The binder covers a mixed surface on a LysR substrate binding domain-containing protein from Micrococcaceae: an exposed strand edge, a hydrophobic patch running onto the C-terminal helix, the N-terminal segment and a polar loop. All structures here are computed, and each change in binding reflects a model's assessment of the interface rather than a measurement.

Target sequence: MPETTSLELVLIGVEKRYCAMSVDDSLATKRTVTLAQVATAPLAINDRTGSTRLDLWPDGGHPHHTIPTNDVDDWLTVISSGKARGITAESTAHQYRRQGLTYRAVRDGPPVPVYAAWTKKDPPAMLQDIITLLAGL

Starting minibinder, 91 residues: MRRIDLRRLSLDNAPAEGAPRVEYLRAALEDVPDDDPARDVLDRLDDDPRSVQVYSIQGDDFWARRVRDVLRRNGIDPAAAPGRMLVLAAN

This is the structural model for those sequences.
């Protein structure tokens, strides 16, 4: 009988979504923003992570224009120049910094769930203890 | 997209990134019940395969480091576990 590699998951946390913008953006004076506010400017599309997606907005509420970008460096450049805004996850916002660019939490953005995963066939030792510790995060 | 032979899949043999990793995850999650939290990952893979980010807990990514820190603080050596874990973020 062929063995299957099936994953089991446990939710370990969630990330907030952040809007990336130029420091000169009108939203940069705010502590947090909404999806509707983000949609008032073009959206730079980060093809590498899929974290920038139009279905975050209700019907008709998404940005009117998108600007495709080739990689994270291009994405950051387009945004820091003031040509577009971006949406990304909290961990990405902490990792990628650039002069002229700032981040604001999107208070009504859906969270990004984060899971720990392992194969049923080859679980880590002490699995139940690990699940208990990580599910408490 | 080419299908990955599940009989040869392991976390050690998972493709590093890109479309092959997406097909690996889809195949590994194929039989998830509708009410399982893992359904969120499958839904994201269906909508945009690039939206699922994968981290080895042995790596330097933010979530991998956080998981290892929690385990160490509670007396569990992440390097001593015989199995392997991944971290999945479903953007």
């Amino acid at each position: 009988m062929p063995e299957t590699t099936s994953l089991e998951l446990v939710l370990i946390g969630v990330e907030k979504r952040y809007c990336a913008m130029s420091v000169d953006d009108s939203l940069a004076t705010k502590r947090t923003v909404t999806l509707a506010q983000v949609a008032t400017a073009p959206l730079a599309i980060n093809d590498r992570t899929g974290s920038t997606r139009l279905d975050l907005w209700p019907d008709g509420g998404h940005p009117h224009h998108t600007i495709p970008t080739n990689d994270v460096d291009d994405w950051l450049t387009v945004i820091s120049s003031g040509k577009a805004r971006g949406i990304t996850a909290e961990s990405t916002a902490h990792q990628y910094r650039r002069q002229g660019l700032t981040y604001r939490a999107v208070r009504d953005g859906p969270p990004v769930p984060v899971y720990a995963a392992w194969t049923k066939k080859d679980p880590p030792a002490m699995l139940q203890d690990i699940i208990t510790l990580l599910a408490g995060l | 997209m080419r299908r990955i032979d599940l009989r040869r899949l392991s976390l050690d043999n998972a493709p590093a990134e890109g479309a092959p990793r997406v097909e690996y995850l889809r195949a590994a999650l194929e039989d998830v019940p509708d009410d399982d939290p893992a359904r969120d990952v499958l839904d994201r893979l269906d909508d945009d395969p690039r939206s699922v980010q994968v981290y080895s807990i042995q790596g330097d990514d933010f979530w991998a480091r956080r998981v290892r820190d929690v385990l160490r603080r509670n007396g569990i050596d992440p390097a001593a576990a015989p199995g392997r874990m991944l971290v999945l973020a479903a953007n």

The binder's second strand pairs with that edge, its L86, L88 and A90 making backbone hydrogen bonds to target A117, Y115 and P113. Its third helix sets W63 against target I12, G13, E15 and V114, and lays V67, V70 and L71 along the target's C-terminal helix. Its first two helices cover target L7, L9 and Y115. Each candidate applies swaps to the incumbent, the best binder so far.

With Q53R/V54A/N91S, the binder is predicted to hold the target more firmly, and this candidate becomes the incumbent. Binder Q53 rests against target T49, whereas arginine forms a salt bridge with target E15 and a hydrogen bond with target S91. The binder's new terminal serine keeps the backbone bonds to target R17 and R53 and adds a hydrogen bond to target S51. Position 54 makes no lasting contact. The added polar bonds plausibly help, though their shares cannot be separated.

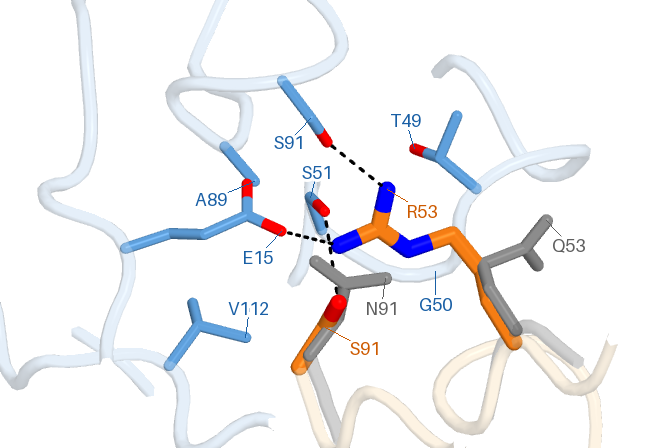
N91S and Q53R, with old side chains in gray, new ones in orange, and target residues including E15, T49, S51 and S91 in blue. Dashes in these pictures mark polar contacts in a single prediction; only those that persist from model to model count as bonds in the text.

Carrying A27F/R53Q/L86G, the binder forms a modelled interaction that roughly matches the incumbent's, so the incumbent stays. Glutamine gives up the bonds to target E15 and S91, phenylalanine finds no steady partner, and glycine preserves the backbone bond to target A117. This suggests that the arginine's salt bridge is dispensable and that binder position 86 works mainly through its backbone.

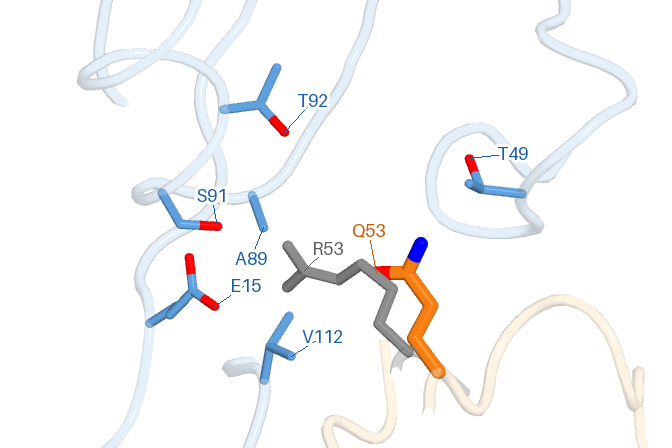
R53Q beside target E15, T49 and S91.

Carrying R7Y/R50H/V67D, the design is expected to be a far weaker binder than the incumbent, and is dropped. It cannot be placed reliably on the target. In the incumbent, binder R7 touches target P2, binder R50 bonds with target D47 and G50, and binder V67 meets target L134. Pushing an aspartate against that leucine is a likely cost, although the lost arginines may also matter.

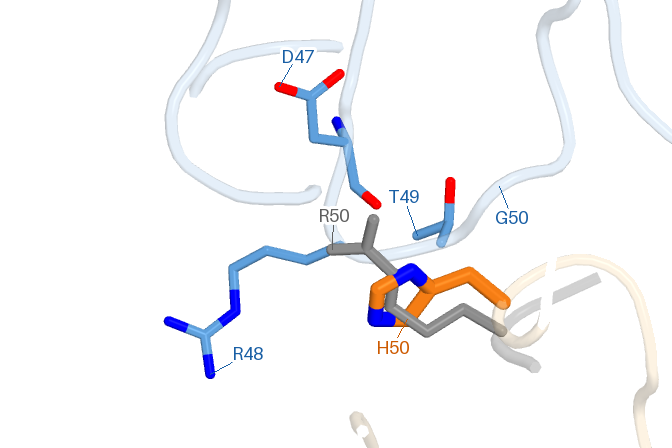
R50H beside target D47, R48, T49 and G50.

With D47N/N74I, the predicted hold is less firm, and the incumbent stands. Asparagine removes a negative charge near target D55, while isoleucine moves binder position 74 from target L133 to M126 and I130. Both look chemically reasonable, so the local contacts explain little. The cost may lie at the polar loop, where binder R50 and S51 lose contact with target G50.

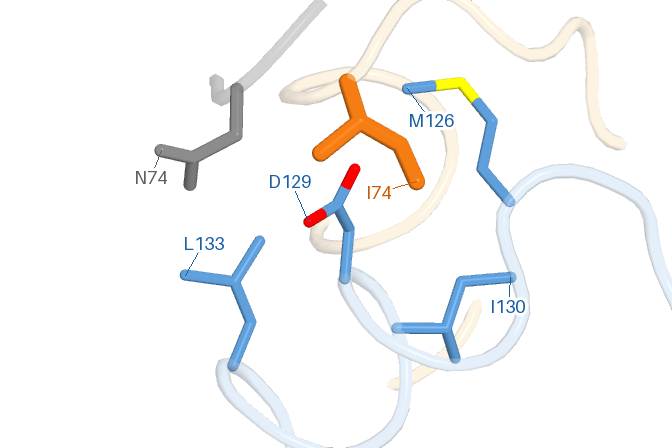
N74I among target M126, D129, I130 and L133.

Carrying E30R/W63A/L88P, the binder forms a far weaker computed interaction than the incumbent, and is set aside. No dependable arrangement emerges. Binder E30 has no steady contact to lose, but alanine removes the large ring that covers target I12, G13 and V114 and bonds to target E15. Proline at 88 lacks the amide hydrogen used in strand pairing, just where the binder pairs with target Y115. Either change could undo the interface.

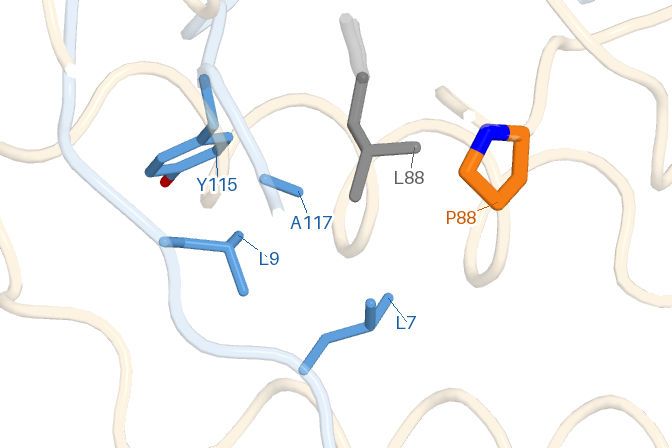
L88P laid onto the incumbent's pose, with target L7, L9, Y115 and A117.

The W63V/M85V candidate is predicted to bind far more weakly than the incumbent, which stays. Its position on the target is uncertain. Valine is hydrophobic but has neither tryptophan's broad face nor its hydrogen bond donor for target E15. It is also shorter than binder M85, which reaches target W118, P124 and I130 in the starting design. Hydrophobicity without reach appears insufficient at one or both sites.

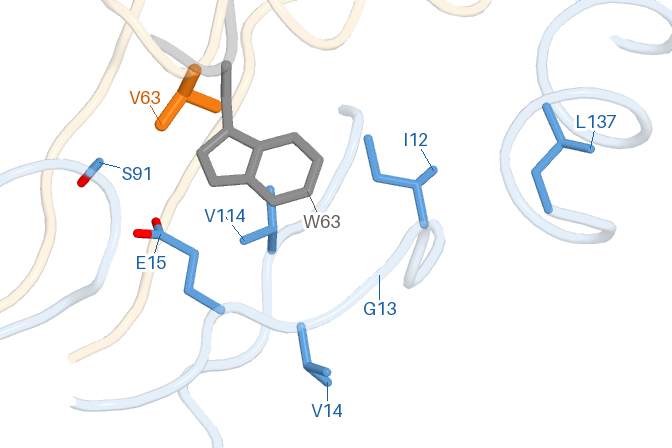
W63V beside target I12, G13, E15 and V114.

With R7K/A28W/G83Q, the modelled binder holds the target less firmly, and the swaps are not kept. Binder A28 lies against target L7 and shares a backbone hydrogen bond with it. Tryptophan touches target L7 and T119 but loses that bond, perhaps because its bulk keeps the backbones apart. Lysine also drops the contact with target P2, while binder position 83 remains unengaged.

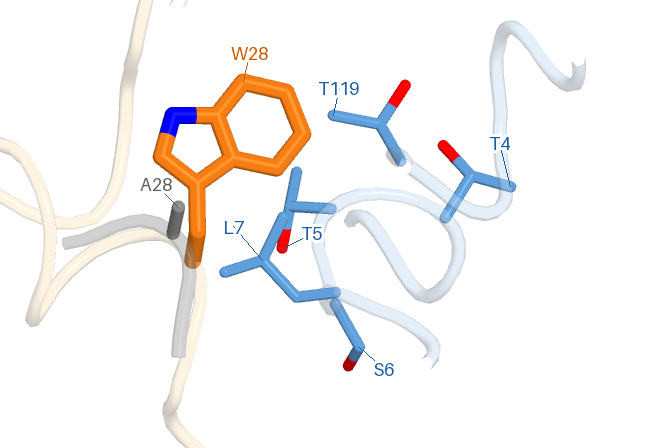
A28W near target T5, S6, L7 and T119.

Carrying L29W/L88F, the binder forms a predicted interaction far weaker than the incumbent's, and is discarded. Tryptophan loses the leucine's contact with target L7 and gains nothing steady. Phenylalanine still meets target L9 and A117 and keeps the backbone bond to target Y115. Contacts with target G50, R53 and L134 are lost elsewhere, suggesting that the larger rings disturb how the binder sits.

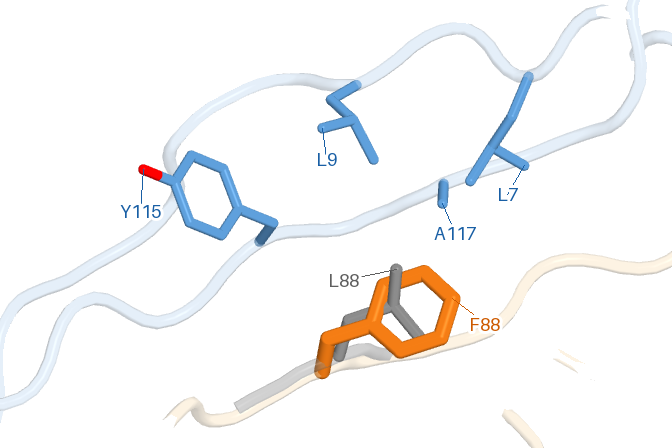
L88F among target L7, L9, Y115 and A117.

Carrying Q58D/F62Y/A89Q, the design is expected to be a stronger binder, and replaces the incumbent. Where binder A89 only grazes the target strand, glutamine lies against target V112 and V114 and hydrogen bonds to target E15 and S91, the partners that binder R53 now releases. Tyrosine keeps the contact with target S91 and adds target H94 and a backbone bond to target Q95. Position 58 stays out of contact. Fuller use of this polar patch is a reasonable explanation for the joint gain.

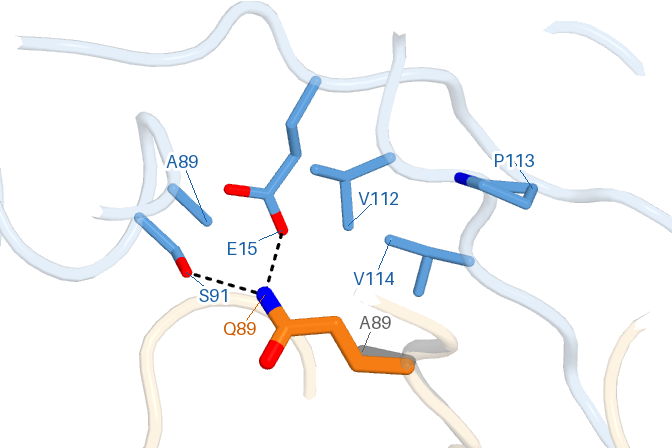
A89Q beside target E15, S91, V112 and V114.

With A81L/V87I, the binder is computed to hold the target more firmly, and both swaps carry forward. Binder A81 has no steady partner, whereas leucine reaches target P124 and I130. Isoleucine at 87 only brushes target V114 and Y115, as valine does, but also comes near target I12. Elsewhere, binder L6, L29 and A38 gain contacts with target L7, L9 and Y115, respectively. The pair probably buries more hydrophobic surface.

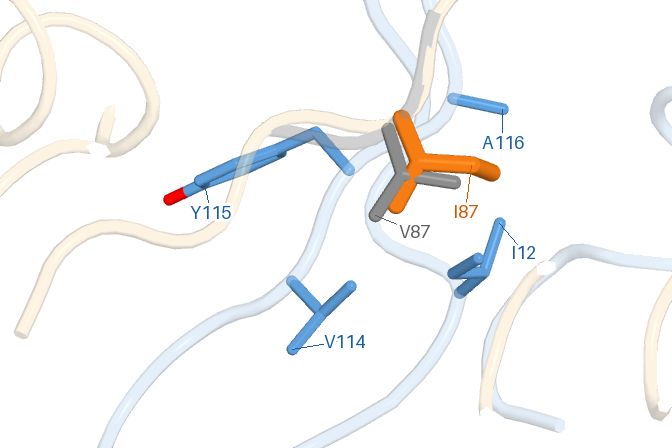
V87I beside target I12, V114, Y115 and A116.

Carrying R50S/I87V/Q89A, the binder forms a weaker modelled interaction than the incumbent, which remains. Serine loses the arginine's bonds to the backbone of target D47 and G50. Alanine gives up the hydrogen bonds to target E15 and S91, and valine withdraws from target I12. Losing polar bonds at separate sites fits the decline, without showing which matters more.

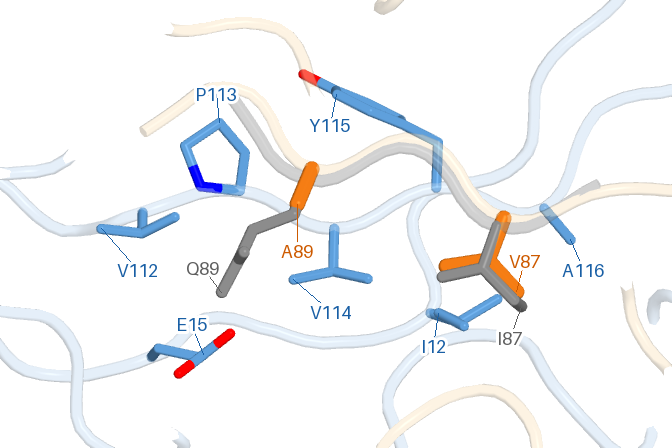
Q89A and I87V with target I12, E15, V112 and V114.

The A28R/R50S/R84L candidate is expected to bind far more weakly than the incumbent, and goes no further. Arginine at 28 loses the backbone bond to target L7, and serine again makes only glancing contact with the polar loop. Binder R84 forms a salt bridge with target D122 and a hydrogen bond to the backbone of target P123, neither of which a leucine side chain can supply. The binder shifts, plausibly because several anchors loosen together.

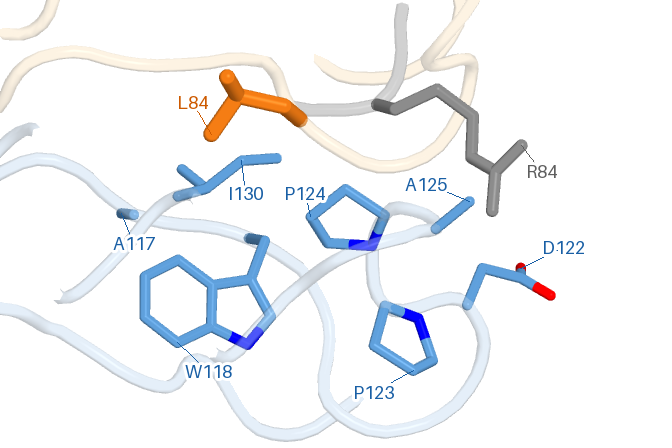
R84L near target W118, D122, P123 and P124.

With W63A/R66L/L88P, the predicted hold is far less firm, and the incumbent is unchanged. The model finds no trustworthy placement. Binder R66 normally leans on target L137, but W63A and L88P have already given this result alongside a different swap. That points to the shared pair, through loss of the aromatic anchor, broken strand pairing or both.

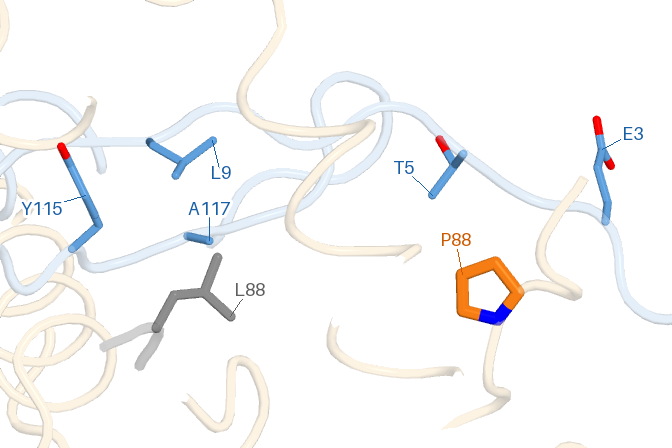
L88P overlaid on the incumbent's pose, near target L9, Y115 and A117.

Carrying I4H/R44Q/N74I, the binder forms a computed interaction far weaker than the incumbent's, and is dropped. Histidine loses the contact that binder I4 makes with target T5. Glutamine removes a positive charge near target R53, and isoleucine at 74 touches target M126 and I130 as well as L133. Despite these apparent local gains, the binder moves and its L6 leaves target L7. The contacts do not clearly account for so large a decline.

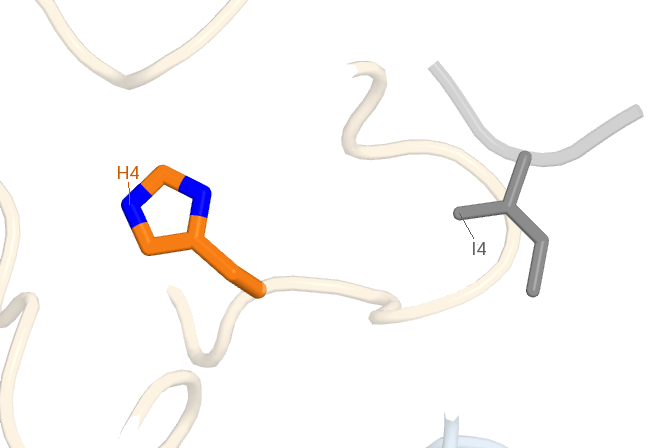
I4H, with the old binder laid onto the new pose and no target residue near enough to draw.

Carrying R3W/R50W/N74H, the design is predicted to be a weaker binder, leaving the incumbent in place. Binder position 3 trades contact with target D122 for a brush with target E3. Tryptophan at 50 rests on target R48 but forfeits the bonds to target D47 and G50, while histidine keeps the contact with target L133. These polar, partly acidic sites seem to suit arginine better than a bulky ring.

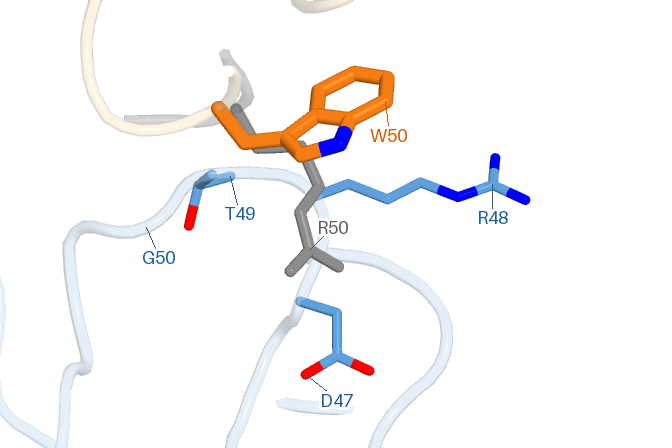
R50W beside target D47, R48, T49 and G50.

With W63H/L71F/L81V, the modelled binder holds the target less firmly, and is not adopted. Histidine retains target V114 and the hydrogen bond to target E15 but no longer covers target I12 and G13. Valine scarcely reaches target P124 and I130, while phenylalanine meets the same target I130 and L134 as binder L71. Reduced coverage by the smaller side chains is the likely cost.

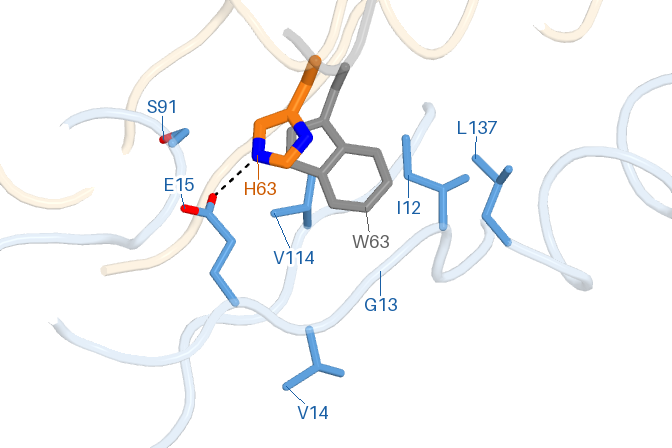
W63H among target I12, G13, E15 and V114.

Carrying A38V/S91N, the binder forms a weaker predicted interaction than the incumbent, which stays. Valine keeps target L9 but loses target Y115. Asparagine still bonds to target R17 and touches target S51, but gives up the backbone bond to target R53 and the contact with target V112. Binder L6 and L29 also lose contacts, suggesting that one or both swapped sites have little spare room.

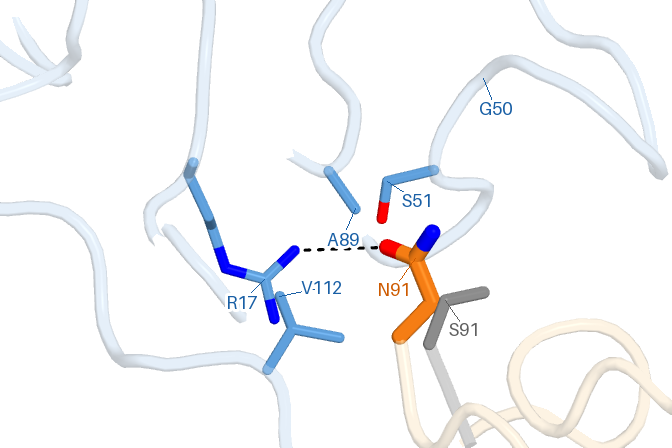
S91N near target R17, S51 and V112.

The A14Q/A38F/R44E candidate is expected to bind more weakly than the incumbent, and is set aside. Glutamine loses a faint contact with target R48. Glutamate removes the like charge near target R53 but forms no salt bridge. Phenylalanine meets target L7, W118 and T119 instead of L9 and Y115, and the binder shifts, separating its A28 from target L7. The ring may be too large for the space alanine occupies.

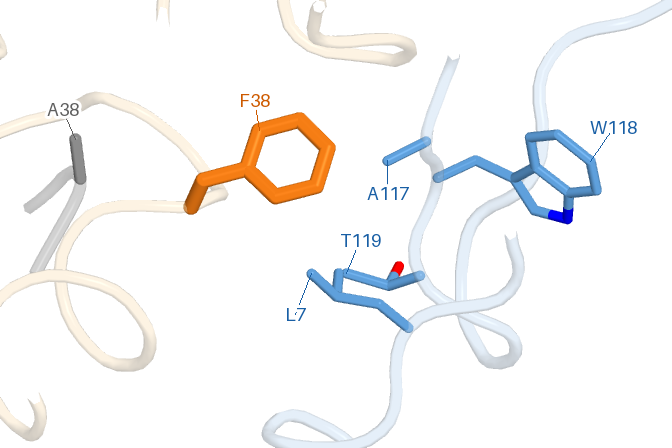
A38F, with the old binder laid onto the new pose, near target L7, A117, W118 and T119.

The best design overall is the incumbent produced by A81L/V87I, which also carries Q53R/V54A/N91S and Q58D/F62Y/A89Q. It is predicted to bind far better than the starting design, with a confidently modelled interface.

Final sequence: MRRIDLRRLSLDNAPAEGAPRVEYLRAALEDVPDDDPARDVLDRLDDDPRSVRAYSIDGDDYWARRVRDVLRRNGIDPAALPGRMLILQAS

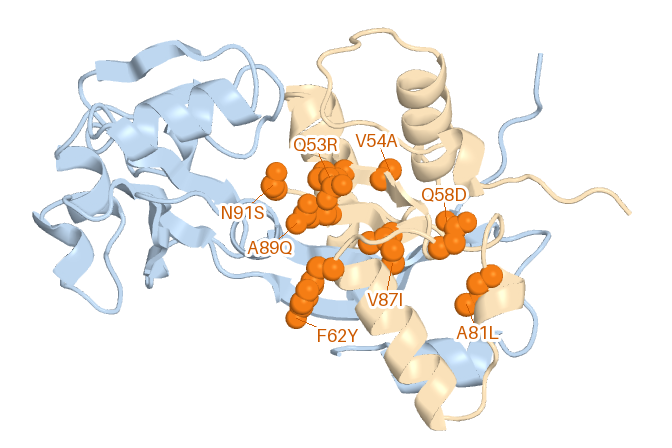
The whole final complex, with the target pale blue, the binder pale orange and side chains that differ from the start as orange spheres.

The predictions favor a binder that pairs its strand with target P113, Y115 and A117 through positions 86 to 90, with leucine at 88, and sets tryptophan at 63 over target I12, G13, E15 and V114. Aliphatic side chains at binder 67, 70, 71 and 81 cover the target's C-terminal helix, while leucine at 29 and alanines at 28 and 38 fit closely around target L7, L9 and Y115. At the polar margins, the favored binder residues are glutamine at 89 for target E15 and S91, serine at 91, and arginines at 50 and 84 for the loops bearing target D47 and D122.

Because the swaps come in groups, these preferences are inferences. On that footing, the predictions argue against proline in the binder's pairing strand, a smaller residue at 63, charge at 67, added bulk at 28, 29 or 38, and replacing N74. Removing the like charges at binder 44 and 47 brings no predicted gain in the combinations tried, so preserving the backbone bonds and the close hydrophobic fit appears to come first.